# Designing a minibinder for an Archaeoglobales phosphoesterase

The target is a phosphoesterase from Archaeoglobales.

Target sequence: MAAMRILIFGDTHIPERADEIPREFTDYLVDFDMVVITGDLTSERVLRFAERVAESVIAVRGNMDDLPLPHSAKFRVEGLSFGVVHGHQVYPRGNREQLEQIALEMDVDVLISGHTHLPDVYRGAKILLNPGSMTGVWGGGAYSTYPSFMVLEVKKGSFRGSLYRLLDEEVTVEQFSF

Starting binder: MEELTLEEYARYAKEVPDLRFTGKTKSGKPVEVIVDPSPPVDPDDDEAVARAFKRLIEFLKKNGRYESVEALN

A model of the two together, with the target as the first chain:
């Protein structure tokens, strides 16, 4: 029984704020069933990267995107339902109560969002995931961030996740599950 | 998915329905994705909505790797 592997990333802001995805991530960014992009790509080059690493690509429109992307998406895999929004819909940015409300309104188990450039893993009434910024560019908050992304392994109604961060040229991995 | 006519784009633009896409993962597992295609334009500007919707559909056909598309009302 093989788990479904999902890459989740966003807020790359290529080319306006970063030239490329960190090379240190290259060996980890291979062979996914699905890719979810939380928005603020902002170029087709990011979509073509996603297409190279997965057959199924889901991308939603962020506040900085001019690409013709959907406003939101939801999907169901392995008995779990997922919603995807960029997250500029809530104020202040990252507000968990408002994100939980979006998850409830979308009738999903897990809501994936971006916008904050800060990774987050939270279990409230719904599970909230934010992969942060894969390029680590500043997103308007108080601090710069480290580059980050998530990988989920989804199997029979549950998942395990890995949060990857690039700190001082070293990739670190924090694992989580629910 | 076949190319939509201008009249079909205009019809969809008036409704702005959810769109269902279906496809498969690398392991062959079916995937269903439902999207909100609402464009970031004045909803009362029918021509802008139609153009934005057409751009979205053409983009998804080119880049989404989905096997089918249908509108959900």
């Amino acid at each position: 029984m093989a788990a479904m592997r999902i890459l989740i990333f966003g807020d790359t802001h290529i080319p306006e704020r970063a030239d490329e995805i960190p090379r240190e991530f290259t060996d980890y960014l291979v062979d996914f069933d699905m890719v979810v992009i939380t928005g603020d790509l902002t170029s087709e080059r990011v979509l073509r990267f996603a297409e190279r690493v997965a057959e199924s690509v889901i991308a939603v429109r962020g506040n900085m995107d001019d690409l013709p992307l959907p406003h939101s998406a939801k999907f169901r895999v392995e008995g779990l339902s997922f919603g995807v929004v960029h997250g500029h819909q809530v104020y202040p940015r990252g507000n968990r109560e408002q994100l939980e409300q979006i998850a409830l309104e979308m009738d999903v188990d897990v809501l994936i969002s971006g916008h904050t450039h800060l990774p987050d893993v939270y279990r409230g009434a719904k599970i909230l995931l934010n992969p942060g910024s894969m390029t680590g560019v500043w997103g308007g908050g108080a601090y710069s961030t480290y580059p980050s992304f998530m990988v989920l392994e989804v199997k029979k109604g549950s998942f395990r996740g890995s949060l990857y961060r690039l700190l001082d040229e070293e990739v670190t991995v924090e694992q989580f599950s629910f | 998915m076949e190319e939509l006519t201008l009249e079909e784009y205009a019809r969809y633009a008036k409704e702005v329905p959810d769109l269902r896409f279906t496809g498969k993962t690398k392991s062959g597992k079916p995937v269903e994705v439902i999207v909100d295609p609402s464009p970031p334009v004045d909803p009362d500007d029918d021509e802008a909505v139609a153009r934005a919707f057409k751009r979205l559909i053409e983009f998804l056909k080119k880049n989404g790797r989905y096997e089918s598309v249908e509108a959900l009302n």

Every structure and every effect on binding described here is a computer prediction, not a measurement.

## The second helix and the paired strand

Problem: The starting binder serves as the template, meaning the best design so far. A candidate changes L to F at position 56, a helix site against target L69 and P70, and R to A at position 65, a loop site against target E51 and E55. What happens?

Solution: The modelled interface is about as good as before, and the template stays. Binder F56 adds target P68 to its contacts, while A65 only grazes target E55, and binder K29 and D36 lose some contacts. Gains and losses may cancel.

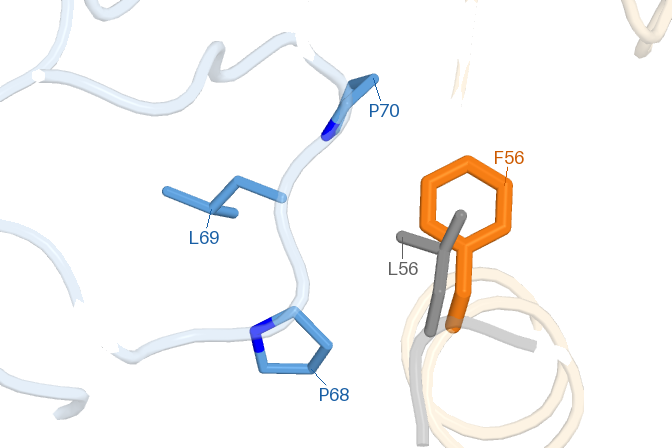
L to F at binder position 56 beside target P68, L69 and P70, with the old side chain gray, the new one orange and target residues blue. In every panel, a dashed line is a polar contact in that particular model; the text goes by what most predictions agree on, which may be fewer bonds.

Problem: Binder E32, in the second strand, brushes target K74, F75 and R76, and binder P39 brushes target R61. What follows from E to R at position 32 with P to I at position 39?

Solution: This candidate is less likely to bind, by the model, and is dropped. It has no reliable placement, so its contacts cannot be read. Arginine may be repelled by target K74 and R76, or losing proline may loosen the loop.

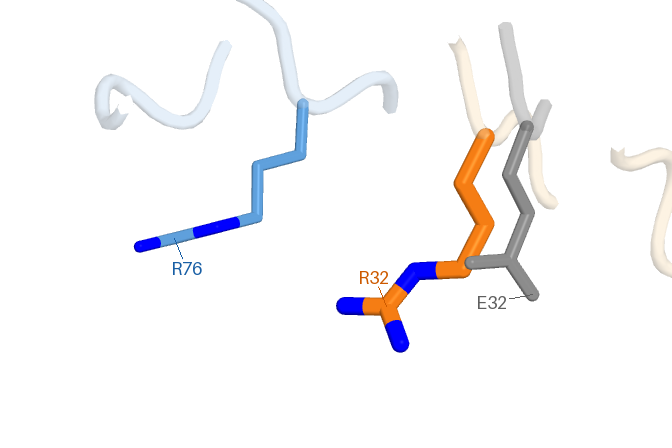
E to R at binder position 32, near target R76.

Problem: Binder V33 rests on target I58, while binder I34 lies against target K74 and forms a backbone hydrogen bond with it. How do V to E at position 33 and I to W at position 34 fare?

Solution: The modelled interface deteriorates sharply, with no dependable binding arrangement, so the template stands. A charge against hydrophobic target I58 is probably costly, and tryptophan may crowd the paired strands.

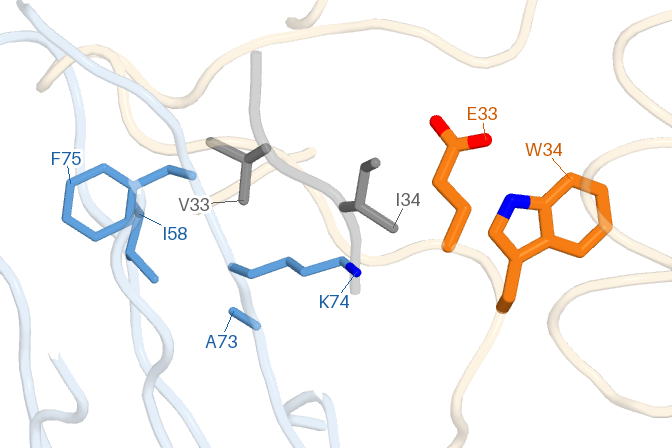
V to E at position 33 and I to W at position 34, laid onto the template's pose beside target I58, A73, K74 and F75.

Problem: Binder K29 touches target M4, hydrogen-bonds to the backbone of A2 and forms a salt bridge with E78. Binder D36 leans on target H71 and pairs with the backbone of H71 and S72. What do K to F at position 29 and D to S at position 36 do?

Solution: By the model, binding is about equally likely, and neither substitution is kept. Binder F29 trades its polar bonds for packing against target M4, D33 and E78, while binder T25 and S27 gain hydrogen bonds to target D33, perhaps compensating. Binder S36 preserves the pairing, which uses only main-chain atoms.

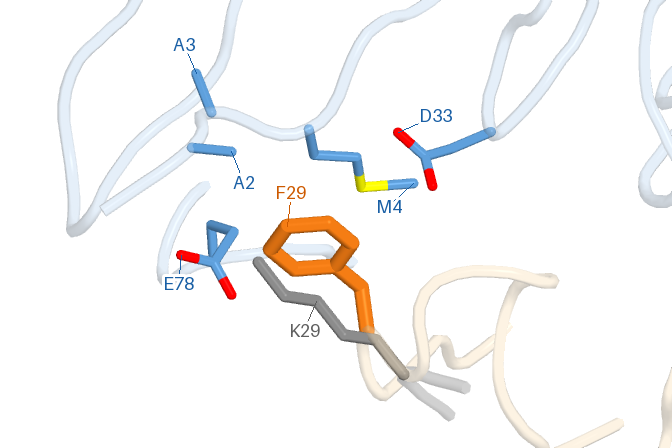
K to F at binder position 29, with target A2, M4, D33 and E78.

Problem: Binder V31 just reaches target M34 and S56, and binder V35 sits against target P70 and A73. What is the effect of V to L at position 31 and V to E at position 35?

Solution: The modelled interface deteriorates, and the template is retained. The candidate cannot be placed with confidence. A plausible cause is that nonpolar target P70 and A73 offer glutamate no partner for its charge, although the larger leucine may also contribute.

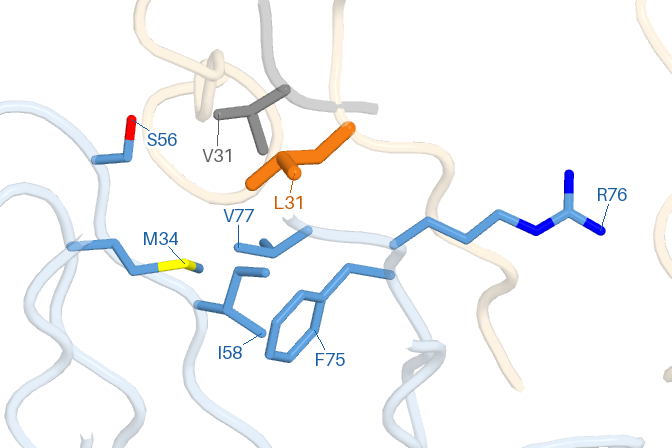
V to L at binder position 31, among target M34, S56, I58 and V77.

## The two strands and the loop between them

Problem: Binder K29 contacts target A2, M4 and E78, whereas binder L60, in the helix, has no consistent target contact. What comes of K to R at position 29 with L to V at position 60?

Solution: The modelled interface improves greatly, and this candidate becomes the template. Binder R29 still touches target M4 but now forms its salt bridge with D33. Binder T25 and S27 gain hydrogen bonds to target E55 as binder K26 leaves it, and V60 skims target P68 and P70. Arginine's broad charged group may settle the neighbouring loop against target E55, but the smaller valine could also adjust how the helix sits.

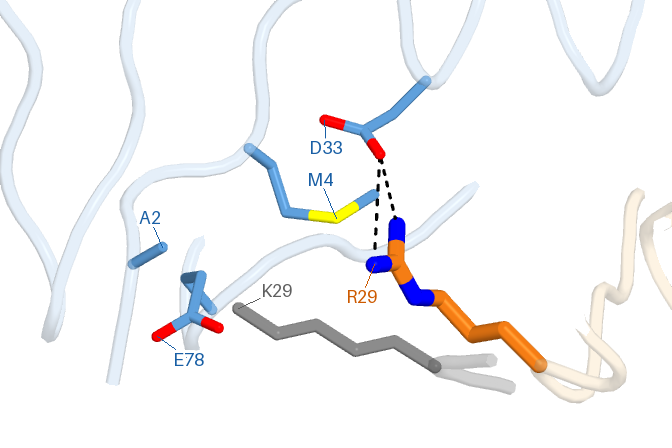
K to R at binder position 29, with target A2, M4, D33 and E78.

Problem: Binder R29 now engages target M4 and D33, and binder R55 lies on target P68. How does the model respond to R to F at position 29 and R to Y at position 55?

Solution: Binding becomes much less likely, by the model, so both arginines stay. Binder F29 spreads over target M1, A3, M4, D33 and E78 but cannot form a salt bridge, and Y55 has no lasting contact. The hydrogen bonds to target E55 vanish. New bonds from binder K26 to target D31 and from binder S27 to target D33 apparently fail to make up for these losses.

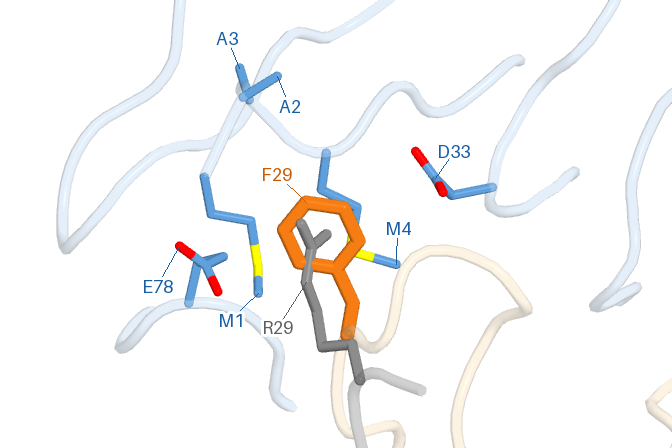
R to F at binder position 29, with the template laid onto the new pose near target M1, M4, D33 and E78.

Problem: Binder I34 and D36 pair with the target backbone and rest against target K74 and H71, respectively. What results from I to T at position 34 and D to N at position 36?

Solution: The modelled interface holds level, and the template is unchanged. Both sites lose their packing but keep their backbone hydrogen bonds, while binder P37 and S38 pick up contacts with target H71. The pairing seems to matter more here than these particular side chains.

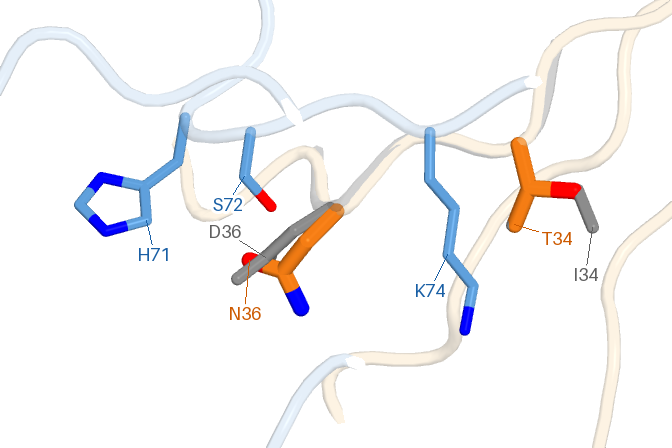
I to T at binder position 34 and D to N at position 36, beside target H71, S72 and K74.

Problem: Binder T25, in the first strand, touches and hydrogen-bonds to target E55, and binder E32 grazes target F75. What about T to N at position 25 with E to M at position 32?

Solution: This candidate is far less likely to bind, by the model, and is set aside. No trustworthy pose emerges. Asparagine suits strands less well than threonine and may misplace the bond to target E55, though losing binder E32 could matter too.

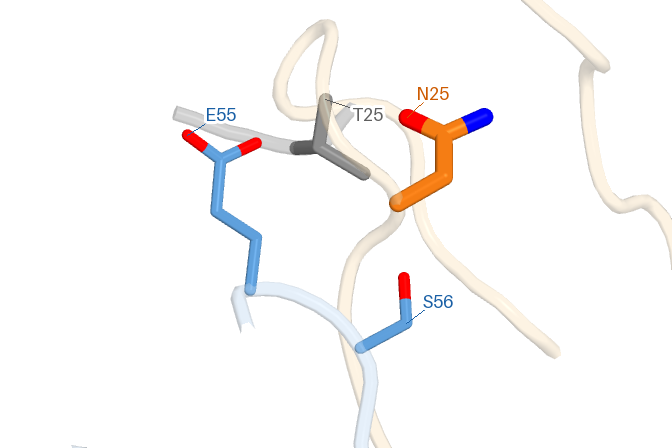
T to N at binder position 25, near target E55 and S56.

## The hydrophobic contacts and their flanking loops

Problem: Binder V33 meets target I58, and binder R55 meets target P68. How does V to E at position 33 work out alongside R to I at position 55?

Solution: The modelled interface deteriorates, and neither substitution carries forward. Binder E33 lies against target I58 and A73, and I55 still reaches target P68. Binder V60, N63 and R65 gain contacts, but T25 and S27 lose their hydrogen bonds to target E55. Both candidates with E33 fare poorly, suggesting a cost for burying charge, though neither isolates it.

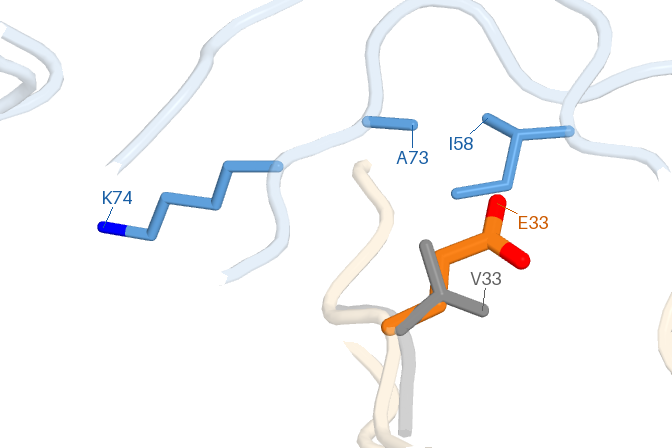
V to E at binder position 33, with target I58, A73 and K74.

Problem: Binder P40 rests on target R61, while binder F59 nestles among target E44, L47, L67, P68 and L69. What do P to G at position 40 and F to Y at position 59 bring?

Solution: By the model, binding is less likely, so the template remains. Binder Y59 keeps the same neighbours, but G40 lets go of target R61. The hydrogen bonds from binder T25 and S27 to target E55 are lost, despite new contacts elsewhere. Glycine may make its loop too flexible, or tyrosine's hydroxyl may suit the largely nonpolar patch poorly.

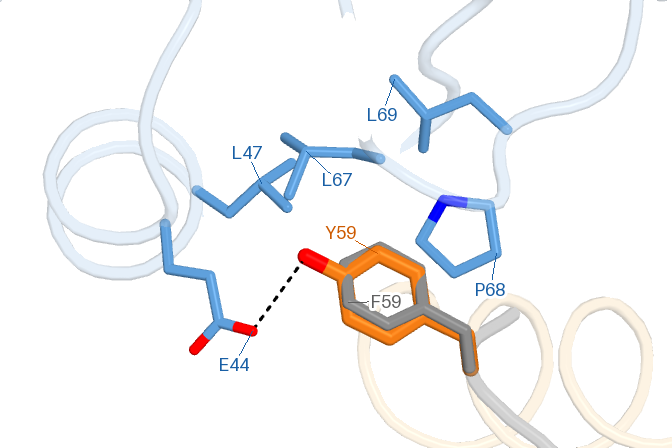
F to Y at binder position 59, among target E44, L47, L67, P68 and L69.

Problem: Binder R29 touches target M4 and pairs its charge with target D33, and binder R65 hydrogen-bonds to the backbone of target E55. What happens with R to L at position 29 and R to N at position 65?

Solution: The pair makes the modelled interface deteriorate and is discarded. Binder L29 finds no stable partner, and N65 hardly reaches target E55. The shorter, uncharged side chains probably cannot replace arginine's bonds to this acidic surface.

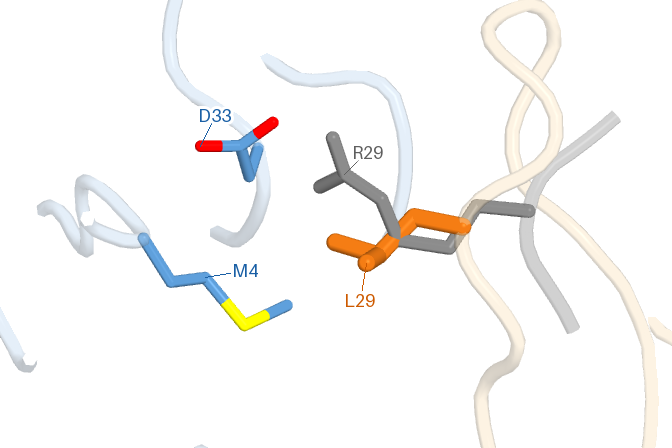
R to L at binder position 29, near target M4 and D33.

Problem: Binder D36 pairs with target H71 and S72, and binder P40 touches target R61. How do D to G at position 36 and P to E at position 40 compare with the template?

Solution: The candidate is less likely to bind, by the model, and is not adopted. Binder G36 keeps the backbone pairing, and E40 adds a salt bridge to target R61 and a hydrogen bond to target H71. These contacts do not explain the result. Adding glycine while removing proline may leave the segment too mobile.

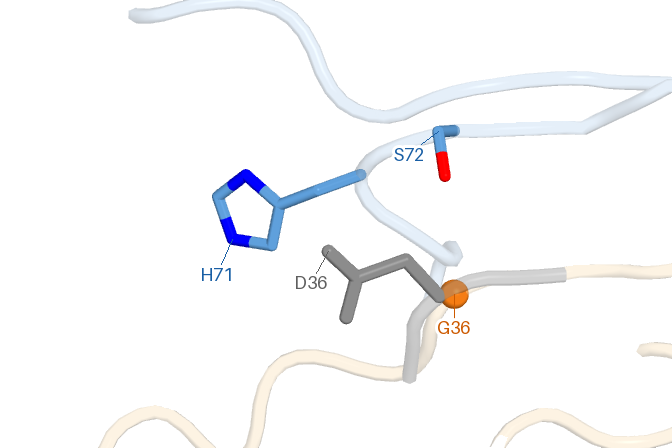
D to G at binder position 36, beside target H71 and S72.

## The surface around target V57

Problem: Binder R65 bonds to the backbone of target E55, and binder Y66 lightly touches target V57 and I58. What follows from R to E at position 65 and Y to S at position 66?

Solution: The modelled interface deteriorates severely, leaving the template in place. The model finds no convincing pose. Glutamate may be repelled by target E51 and E55, and serine removes an aromatic ring that could support local packing.

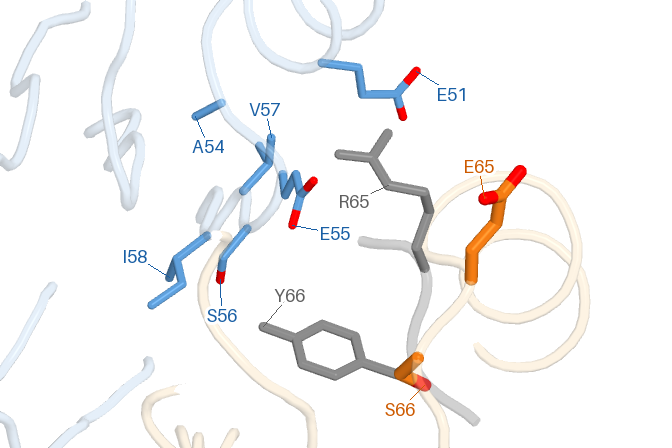
R to E at binder position 65 and Y to S at position 66, near target E51, E55, V57 and I58.

Problem: Binder E2 makes no sustained target contact, and binder N63, in the helix, only skims target L47, E51 and V57. What do E to T at position 2 and N to Y at position 63 do?

Solution: Binding is more likely, by the model, and the candidate becomes the template. Binder Y63 fits against target L47, V57, A59 and L69 and hydrogen-bonds to the backbone of A59, while binder S38 gains contact with target H71. Binder T2 remains unengaged. Tyrosine's nonpolar ring and polar tip offer a likely explanation, although the substitutions are not tested separately.

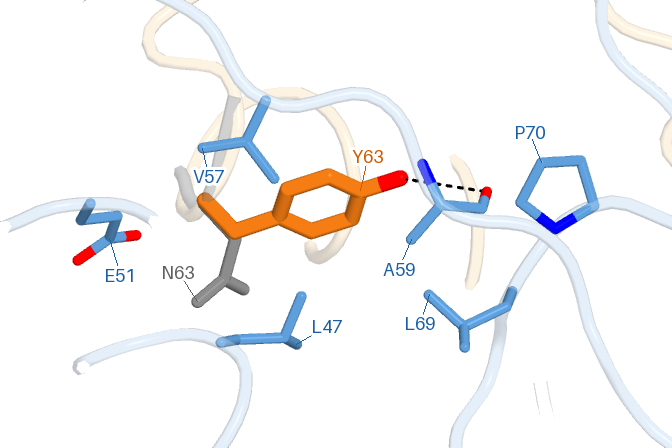
N to Y at binder position 63, with target L47, V57, A59 and L69.

## What the target wants from a binder

The best design is far more likely to bind than the starting one, by the model, and its interface is predicted with confidence. It carries E to T at position 2, K to R at position 29, L to V at position 60 and N to Y at position 63.

Final binder: MTELTLEEYARYAKEVPDLRFTGKTKSGRPVEVIVDPSPPVDPDDDEAVARAFKRLIEFVKKYGRYESVEALN

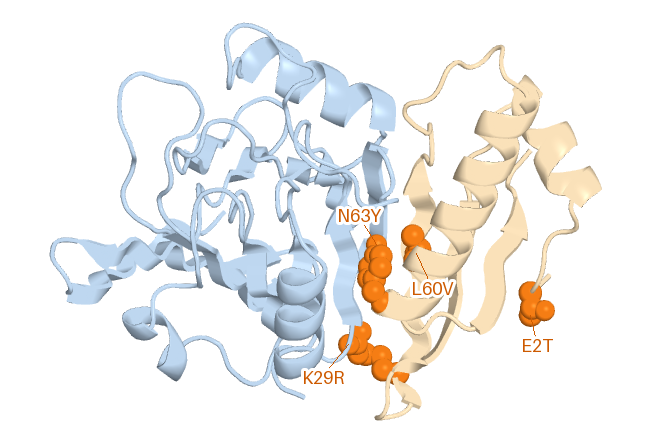
The final complex, with the target pale blue, the binder pale orange and side chains that differ from the start as orange spheres.

The predictions favor a binder strand whose backbone at positions 34 and 36 pairs with target K74, H71 and S72, with some freedom in those side chains. Small nonpolar residues at binder positions 33 and 35 cover target I58, P70 and A73. On the helix, aromatic F59 and Y63 occupy the patch around target L47 and L69, with binder R55 and L56 against target P68.

At the target's acidic edge, they favor hydroxyl groups at binder positions 25 and 27 for bonding to target E55, and arginine at position 29. In the final model, that arginine touches target M4, bonds to the backbone of D33 and forms a salt bridge with E55.

Because the substitutions come in pairs, the cautions are inferences. The predictions argue against glutamate at binder positions 33, 35 and 65, against nonpolar replacements for R29, and against giving up T25, E32 or the loop prolines P39 and P40.